# Minibinder replacements against a PilZ domain-containing protein

The target is a PilZ domain-containing protein from Bacillaceae.

Target sequence: MYYKRNESYRFVFHQPVAGKLTRSETYSKVTTDVEVLDVSNQGAKLFCPNTVNLKKHTNIFLSFRLNTALFQAAGVIVWIKKYPRSCELGVHLNTDEEYKESMTRELKQIAKKATKNK

Starting binder: QSARERLLEAAERAGGDPKERVRYLLEVLEEVAAEEEGEDPEVAALIRRLIEKIREKGGELPENAHQYIMVEIQDPDADLREMYEVLLEYLQ

Folding the sequences together gives this model.
């Protein structure tokens, strides 16, 4: 859900969240450590600290924790922004209502903590 | 239409513009405070204090406060009284 024109609101983390991005190669699954920079109910922006050869439209599986809750979703890479030794990825995630409710609950706790640690 | 829904619409109207975010937010808060005077004067007072604090800070809203509001108003079960209290404490 964006906050503009019915798009999902994106919550930007003050400290990136560690995550794991899994994708299928021809005969194997490859898991890469990533940082989750922001999330919405149906998407995420990720930072990959190396120049892994990732392609737009690749099917992926994303796993990360907020507080102690585990979030996992299948999805697809919708855009890539390359830097000399890293990249950023925009992903669309296939999420259900339980994922969204849990996300709301955990993000409320994180946001409250941020207001208290001014 | 509930206060939560009006706040969500205000955020959508602002389109991510920092000045429009605060302008539309204040418009809704003024309306809700007026409505709450007859229903829950304590809530009306909280909202008016929040409006005053935002104006004292030059009509600016820190990004942490904005993100907190956005997460709360996405939740259909949000406790808006609690949200006002948290924001007031933060903006002190």
């Amino acid at each position: 859900m964006y906050y503009k024109r019915n798009e999902s609101y994106r919550f930007v983390f003050h400290q990136p969240v560690a995550g794991k991005l899994t994708r299928s190669e021809t005969y194997s699954k490859v898991t890469t450590d990533v940082e989750v920079l922001d999330v919405s109910n149906q998407g995420a922006k990720l930072f990959c600290p190396n120049t892994v050869n990732l392609k737009k439209h690749t099917n992926i599986f994303l796993s990360f924790r907020l507080n102690t809750a585990l979030f996992q979703a299948a999805g697809v890479i919708v855009w890539i922004k390359k830097y000399p030794r890293s990249c950023e990825l925009g992903v669309h995630l296939n999420t259900d209502e339980e994922y969204k409710e849990s996300m709301t609950r955990e993000l409320k706790q994180i946001a409250k903590k941020a207001t208290k640690n001014k | 239409q509930s206060a939560r829904e009006r706040l969500l619409e205000a955020a959508e109207r602002a389109g991510g513009d920092p000045k429009e975010r605060v302008r539309y937010l204040l418009e809704v808060l003024e309306e809700v405070a007026a409505e709450e005077e007859g229903e829950d004067p304590e809530v009306a007072a909280l909202i008016r204090r929040l409006i005053e604090k935002i104006r004292e800070k030059g009509g600016e809203l820190p990004e942490n406060a904005h993100q907190y509001i956005m997460v709360e108003i996405q939740d259909p079960d949000a406790d808006l009284r609690e949200m006002y209290e948290v924001l007031l404490e933060y903006l002190q």

Every structure and every effect described here comes from computational prediction, not from measurement.

## Tyr68Arg and Met70Leu

Both replacements are in the binder's fourth helix, where Tyr68 rests against target Ala111, Lys112 and Thr115, and Met70 against target Tyr9. This variant may well bind far less tightly than the starting design. It has no reliable predicted pose. Arginine would put positive charge beside target Lys112, a plausible problem, but the leucine could also contribute.

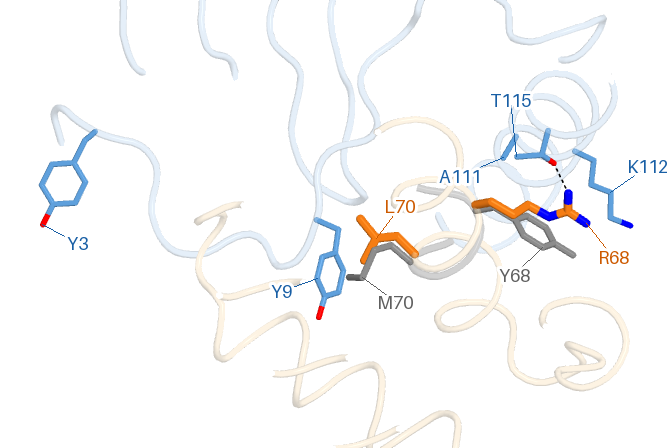
Tyr68Arg and Met70Leu near target Tyr9, Ala111, Lys112 and Thr115, with old side chains gray, new ones orange and target residues blue. The close-ups each come from a single predicted structure, whose polar contacts are dashed; only those that persist from model to model count as bonds in the text.

## Val71Ala

Binder Val71, also in helix 4, nestles among target Phe11, Leu107 and Lys108. Trimming it to alanine seems, in the prediction, to hurt binding badly. No convincing complex emerges. Since this replacement is made alone, the loss belongs to it: alanine is probably too small to fill that largely hydrophobic patch.

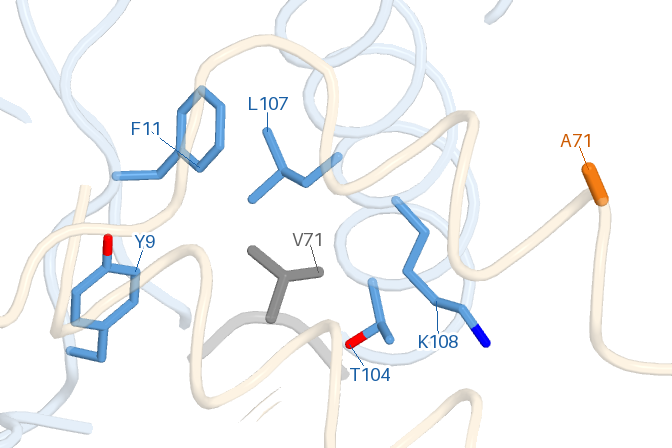
Val71Ala overlaid on the earlier pose, with target Phe11, Leu107 and Lys108.

## Gln67Leu and Tyr68His

Binder Gln67 lies against target Phe11 and Val12 and hydrogen bonds to the Val12 backbone, while its neighbor Tyr68 covers target Ala111, Lys112 and Thr115. With both replaced, the binder's predicted grip is greatly loosened. Its placement becomes uncertain. Leucine's side chain cannot make that hydrogen bond, and histidine offers a smaller, more polar ring, so either could be responsible.

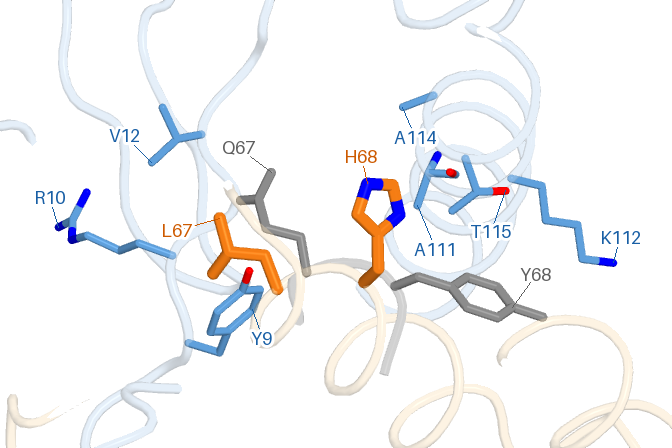
Gln67Leu and Tyr68His overlaid on the earlier pose, with target Val12, Ala111, Lys112 and Thr115.

## Glu89Lys and Tyr90Arg

In the binder's fifth helix, Glu89 has no lasting contact with the target. Tyr90 leans on target Thr115 and Lys118, and its backbone hydrogen bonds to Lys118. When both replacements are introduced, the modelled complex is much weaker. There is no dependable pose to inspect, but adding positive charge near the target's lysine-rich tail would be expected to cause repulsion.

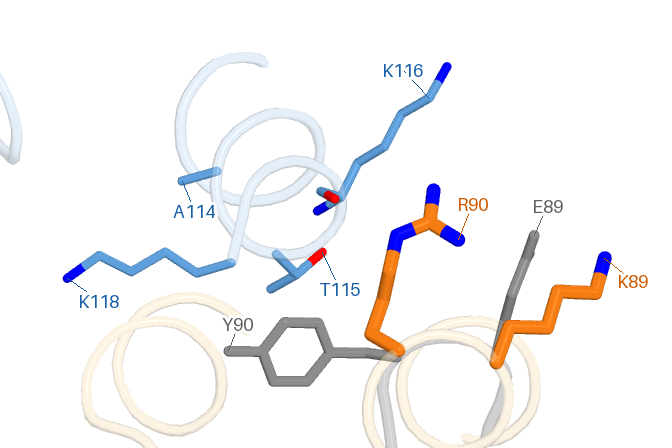
Glu89Lys and Tyr90Arg near target Thr115, Lys116 and Lys118.

## Glu89Leu and Leu91Val

Neither Glu89 nor Leu91, both in binder helix 5, touches the target consistently. With these replacements, the binder is predicted to hold the target far less firmly. No clear binding arrangement is found, and direct contacts don't explain why. Losing an acid near a basic surface, or unsettling the helix with a beta-branched valine, are possibilities only.

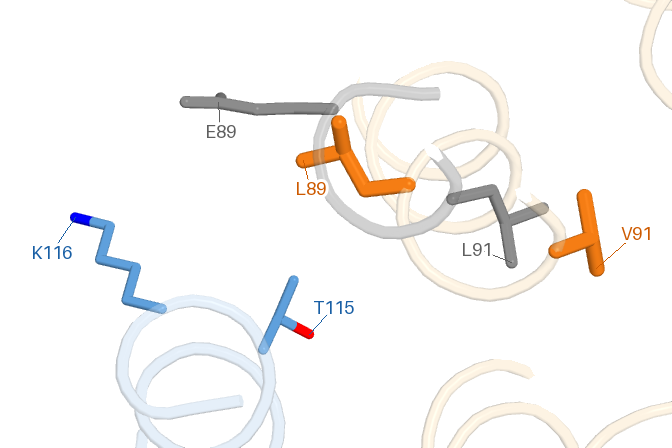
Glu89Leu and Leu91Val with target Thr115 and Lys116.

## Asp75Ser

Binder Asp75 sits in the loop after helix 4, touching target Thr104 and forming a salt bridge with target Lys108. Taken alone, Asp75Ser may well bind much less tightly than the best design so far, which is still the starting one. The variant cannot be placed with confidence. Serine is polar but uncharged, so the likely cost is the missing charge partner for Lys108.

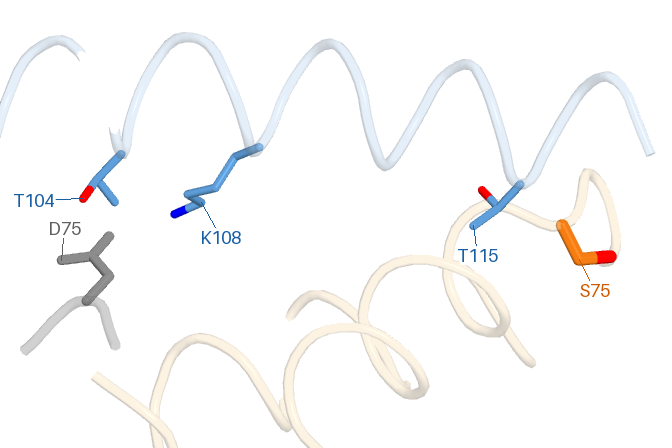
Asp75Ser overlaid on the earlier pose, with target Thr104 and Lys108.

## Asn64Asp and Asp77Asn

Binder Asn64, early in helix 4, hydrogen bonds to target His14. Asp77, in the loop beyond that helix, makes no regular target contact. This pair seems to help predicted binding, and both replacements are carried forward.

Asp64 keeps the hydrogen bond and now also packs against His14, while Asn77 stays clear of the target. Elsewhere, binder Asp75 loses touch with target Thr104. A carboxylate is a good acceptor for a histidine NH, which makes Asp64 the more obvious explanation, although the two replacements are never tested separately.

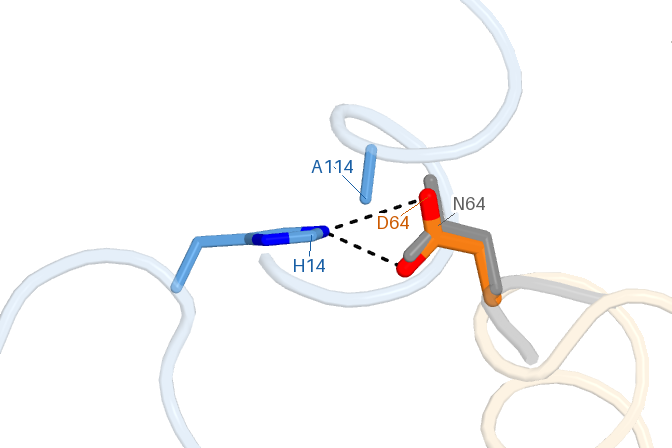
Asn64Asp with target His14 and Ala114.

## Leu7Phe and Glu72Phe

Leu7, in the binder's first helix, has no steady partner on the target. Glu72, in helix 4, lies along target Lys108 and forms a salt bridge with it. With phenylalanine at both positions, the computed grip is looser than in the best design so far.

Phe7 makes no steady contact either. Phe72 still packs against Lys108, but the salt bridge is gone, and binder Asp64 no longer packs against target His14. Covering the lysine's hydrocarbon stem probably cannot make up for pairing its charge, though an indirect effect of Phe7 remains possible.

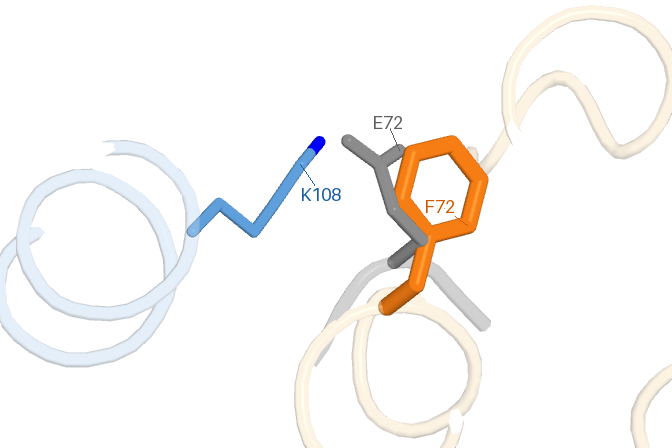
Glu72Phe beside target Lys108.

## Glu72Phe and Tyr90Leu

Here binder Glu72, the salt bridge partner of target Lys108, is replaced together with Tyr90, which contacts target Thr115 and Lys118. When these are introduced, the predicted complex is far weaker. No trustworthy pose remains. The drop is larger than in the previous variant, which hints that Leu90 adds to the cost of losing the salt bridge, but this is not a clean test of leucine.

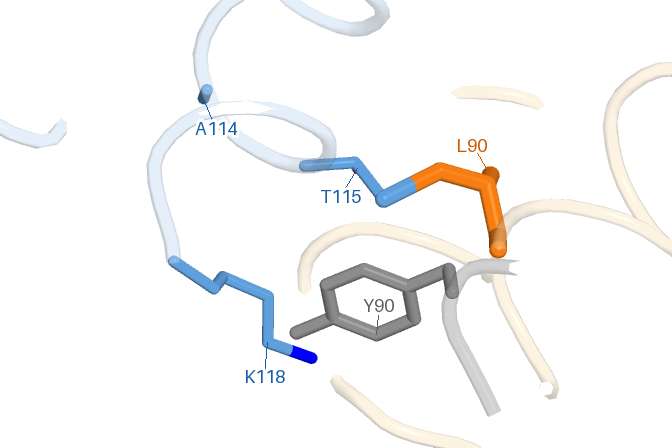
Tyr90Leu near target Ala114, Thr115 and Lys118.

## Glu12Tyr and Gln67Ile

In the best design so far, binder Glu12 in helix 1 touches target Tyr3. Binder Gln67 packs against target Tyr9 and Phe11 and hydrogen bonds to both Tyr9 and the Val12 backbone. With these replacements, the binder is expected to hold the target much less firmly. The docking is unresolved. Like leucine earlier, isoleucine removes the hydrogen bonding amide at position 67, a plausible shared cause, although each comes with a second replacement.

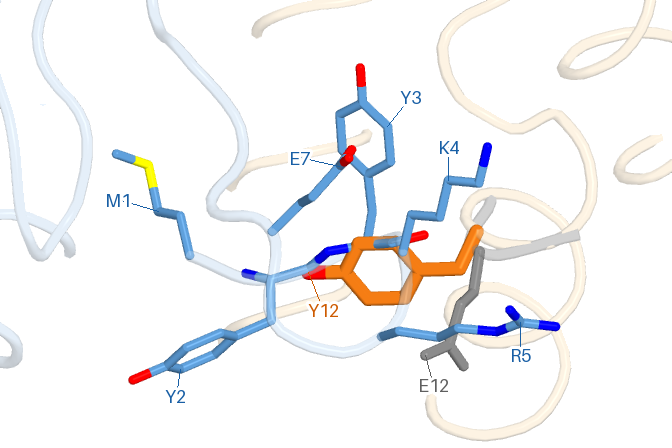
Glu12Tyr overlaid on the earlier pose, with target Met1, Tyr2, Tyr3 and Arg5.

## Tyr90Ala

This replacement removes the ring from binder Tyr90, the helix 5 residue that contacts target Thr115 and Lys118. Taken alone, it may well make the binder hold on more tightly than the best design so far, and it is kept.

Ala90 still touches Thr115 but gives up Lys118, including the backbone hydrogen bond. Meanwhile, binder Asp64 gains packing against target Ala114 and Thr115, and binder Asp75 regains target Thr104. The Lys118 contact is evidently dispensable. A small, helix-friendly side chain may let the rest of the binder settle better against the target helix.

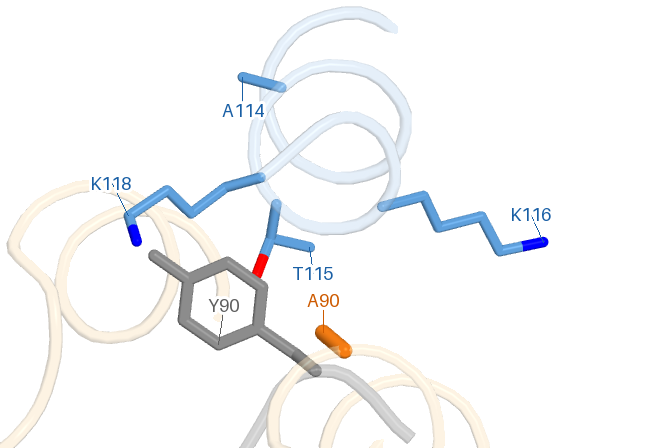
Tyr90Ala with target Ala114, Thr115, Lys116 and Lys118.

## His66Val and Val71Asp

In binder helix 4, His66 only grazes target Tyr9, whereas Val71 sits among target Phe11, Leu107 and Lys108. The pair seems to hurt predicted binding severely. No credible pose is obtained. Aspartate would bury a charge against hydrophobic side chains, and nearby Lys108 may be unable to compensate. That fits the Val71Ala result, though Val66 could share the blame.

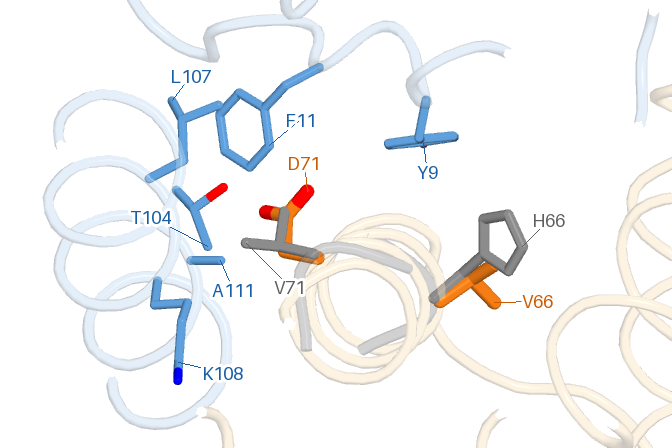
His66Val and Val71Asp overlaid on the earlier pose, with target Tyr9, Phe11, Leu107 and Lys108.

## Tyr68Phe and Glu72Gln

Binder Tyr68 covers target Ala111, Lys112 and Thr115, and binder Glu72 pairs with target Lys108. Both replacements roughly preserve shape, one removing a hydroxyl and the other a charge. The modelled grip is greatly loosened. The binder's position is no longer well defined. Glutamine cannot form the salt bridge, which echoes the Phe72 variants, but the tyrosine hydroxyl may matter too.

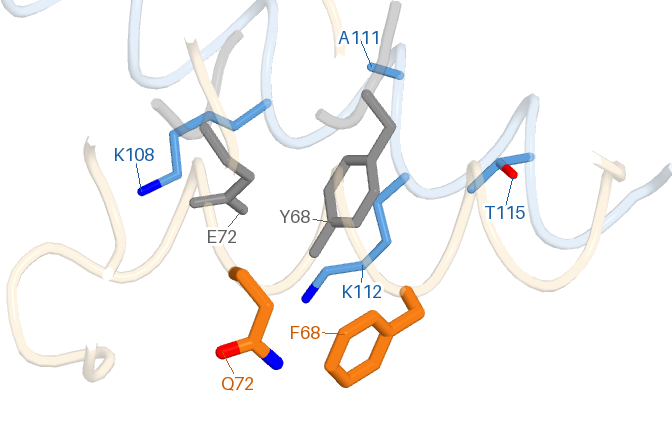
Tyr68Phe and Glu72Gln overlaid on the earlier pose, with target Lys108, Ala111, Lys112 and Thr115.

## Ala65Tyr and Gln74Asp

These positions lie toward opposite ends of binder helix 4. Ala65 just brushes target Thr115, and Gln74 rests on target Tyr9. When both replacements are introduced, the predicted complex is tighter, and this becomes the best design so far.

Tyr65 packs properly against Thr115, while Asp74 keeps the Tyr9 contact and adds a hydrogen bond to target Tyr3. Binder Val71 now reaches Tyr9 too, although binder Asp64 loses Thr115 and binder Val86 loses target Lys116. The ring probably fills space that alanine left open, and the carboxylate suits a tyrosine partner. Either or both could account for the gain.

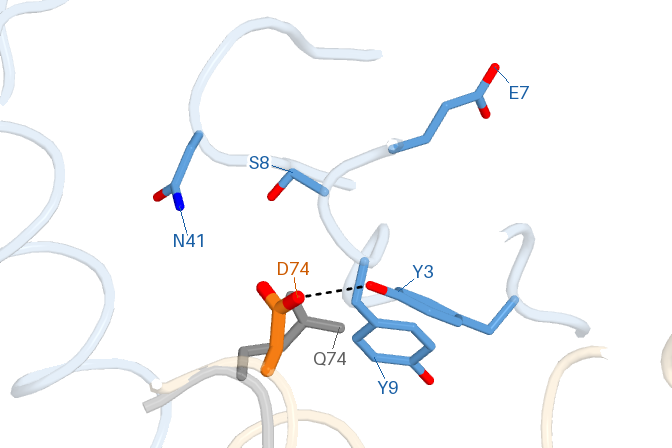
Gln74Asp with target Tyr3, Ser8 and Tyr9.

## Ala90Asn

Binder Ala90 presents its methyl group to target Thr115. With asparagine there, the binder is predicted to hold the target far less firmly. No reliable arrangement is found. Size alone is an unlikely explanation, because the larger tyrosine is tolerated in earlier designs. Asparagine's polar amide and poor helix propensity are more plausible causes.

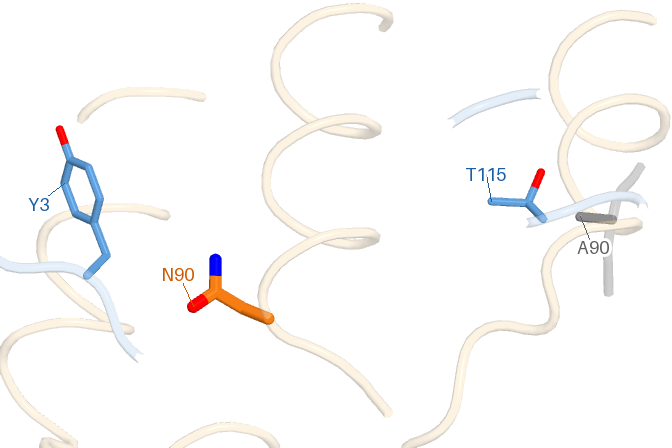
Ala90Asn overlaid on the earlier pose, with target Tyr3 and Thr115.

## Tyr65Thr and Glu72Arg

Binder Tyr65 lies against target Thr115, and binder Glu72 forms its salt bridge with target Lys108. This variant may well bind much less tightly than the best design so far. Its pose is left in doubt. Arginine would turn attraction to Lys108 into repulsion, and threonine may be too short to preserve the Thr115 packing. Their shares cannot be separated.

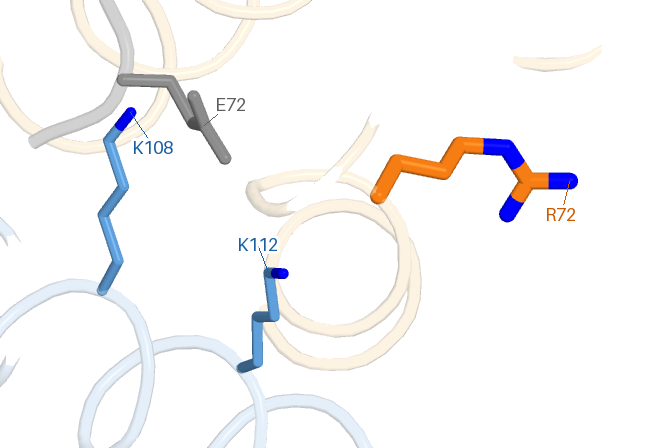
Glu72Arg overlaid on the earlier pose, with target Lys108 and Lys112.

## Tyr65Trp and Ala78Thr

Binder Tyr65 packs against target Thr115, while Ala78, in the loop after helix 4, makes only glancing contact with target Lys108. Together, the replacements seem to hurt predicted binding a great deal.

Thr78 gains a hydrogen bond to Lys108, but Trp65 hardly reaches Thr115, and binder Gln67 loses both its packing and its hydrogen bond with target Tyr9. The bulkier indole may fit poorly and shift helix 4, or the altered loop may do so. Either way, the new hydrogen bond does not appear to offset the losses.

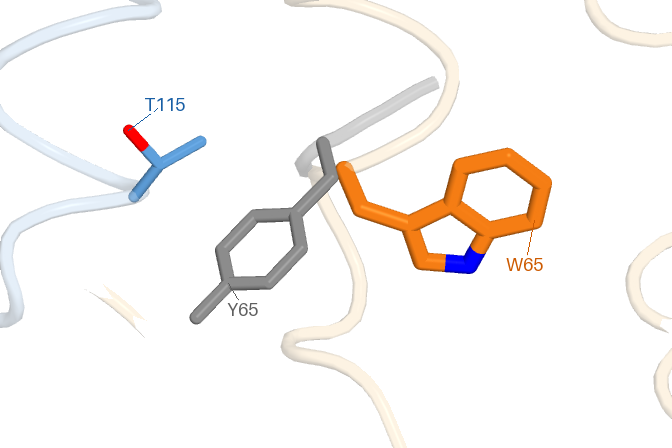
Tyr65Trp beside target Thr115.

## What this target wants from a binder

The best design overall carries Asn64Asp, Ala65Tyr, Gln74Asp, Asp77Asn and Tyr90Ala. It is predicted to bind far better than the starting design, with a confidently modelled interface.

Final binder: QSARERLLEAAERAGGDPKERVRYLLEVLEEVAAEEEGEDPEVAALIRRLIEKIREKGGELPEDYHQYIMVEIDDPNADLREMYEVLLEALQ

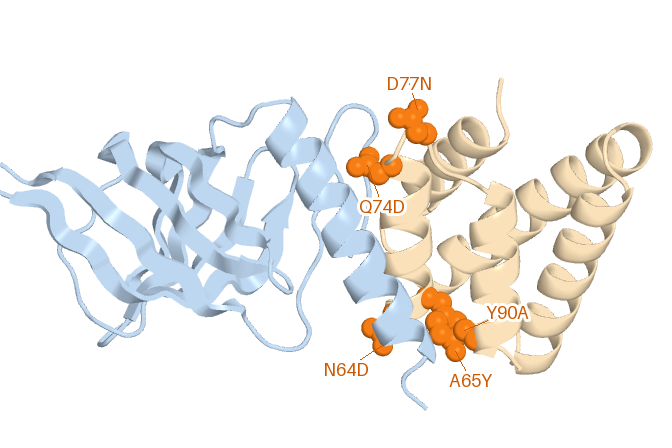
The whole final complex, with the target pale blue, the binder pale orange and side chains that differ from the start shown as orange spheres.

Binder helix 4 carries most of the interface. At its center, the predictions favor a hydrophobic side chain of valine's size at position 71, against target Tyr9, Phe11, Leu107 and Lys108. Nearby, they favor keeping Gln67 for its hydrogen bonds and Tyr68 for its packing along the target helix, though both are only tested in paired replacements. Binder Met70 rests against target Tyr3 and Tyr9.

Around that center, the predictions favor acids. Binder Asp75 and Glu72 pair with target Lys108, with the cleanest evidence for Asp75, and the untested binder Glu82 pairs with target Lys112. Binder Asp64 and Asp74 hydrogen bond to target His14 and Tyr3, respectively. Against target Thr115, the preferred combination is tyrosine at binder position 65 and alanine at 90.

The predictions argue against shrinking or charging binder position 71, removing the amide at 67, neutralizing the acids facing target Lys108, and placing asparagine at 90. They also discourage adding positive charge opposite the target's lysines.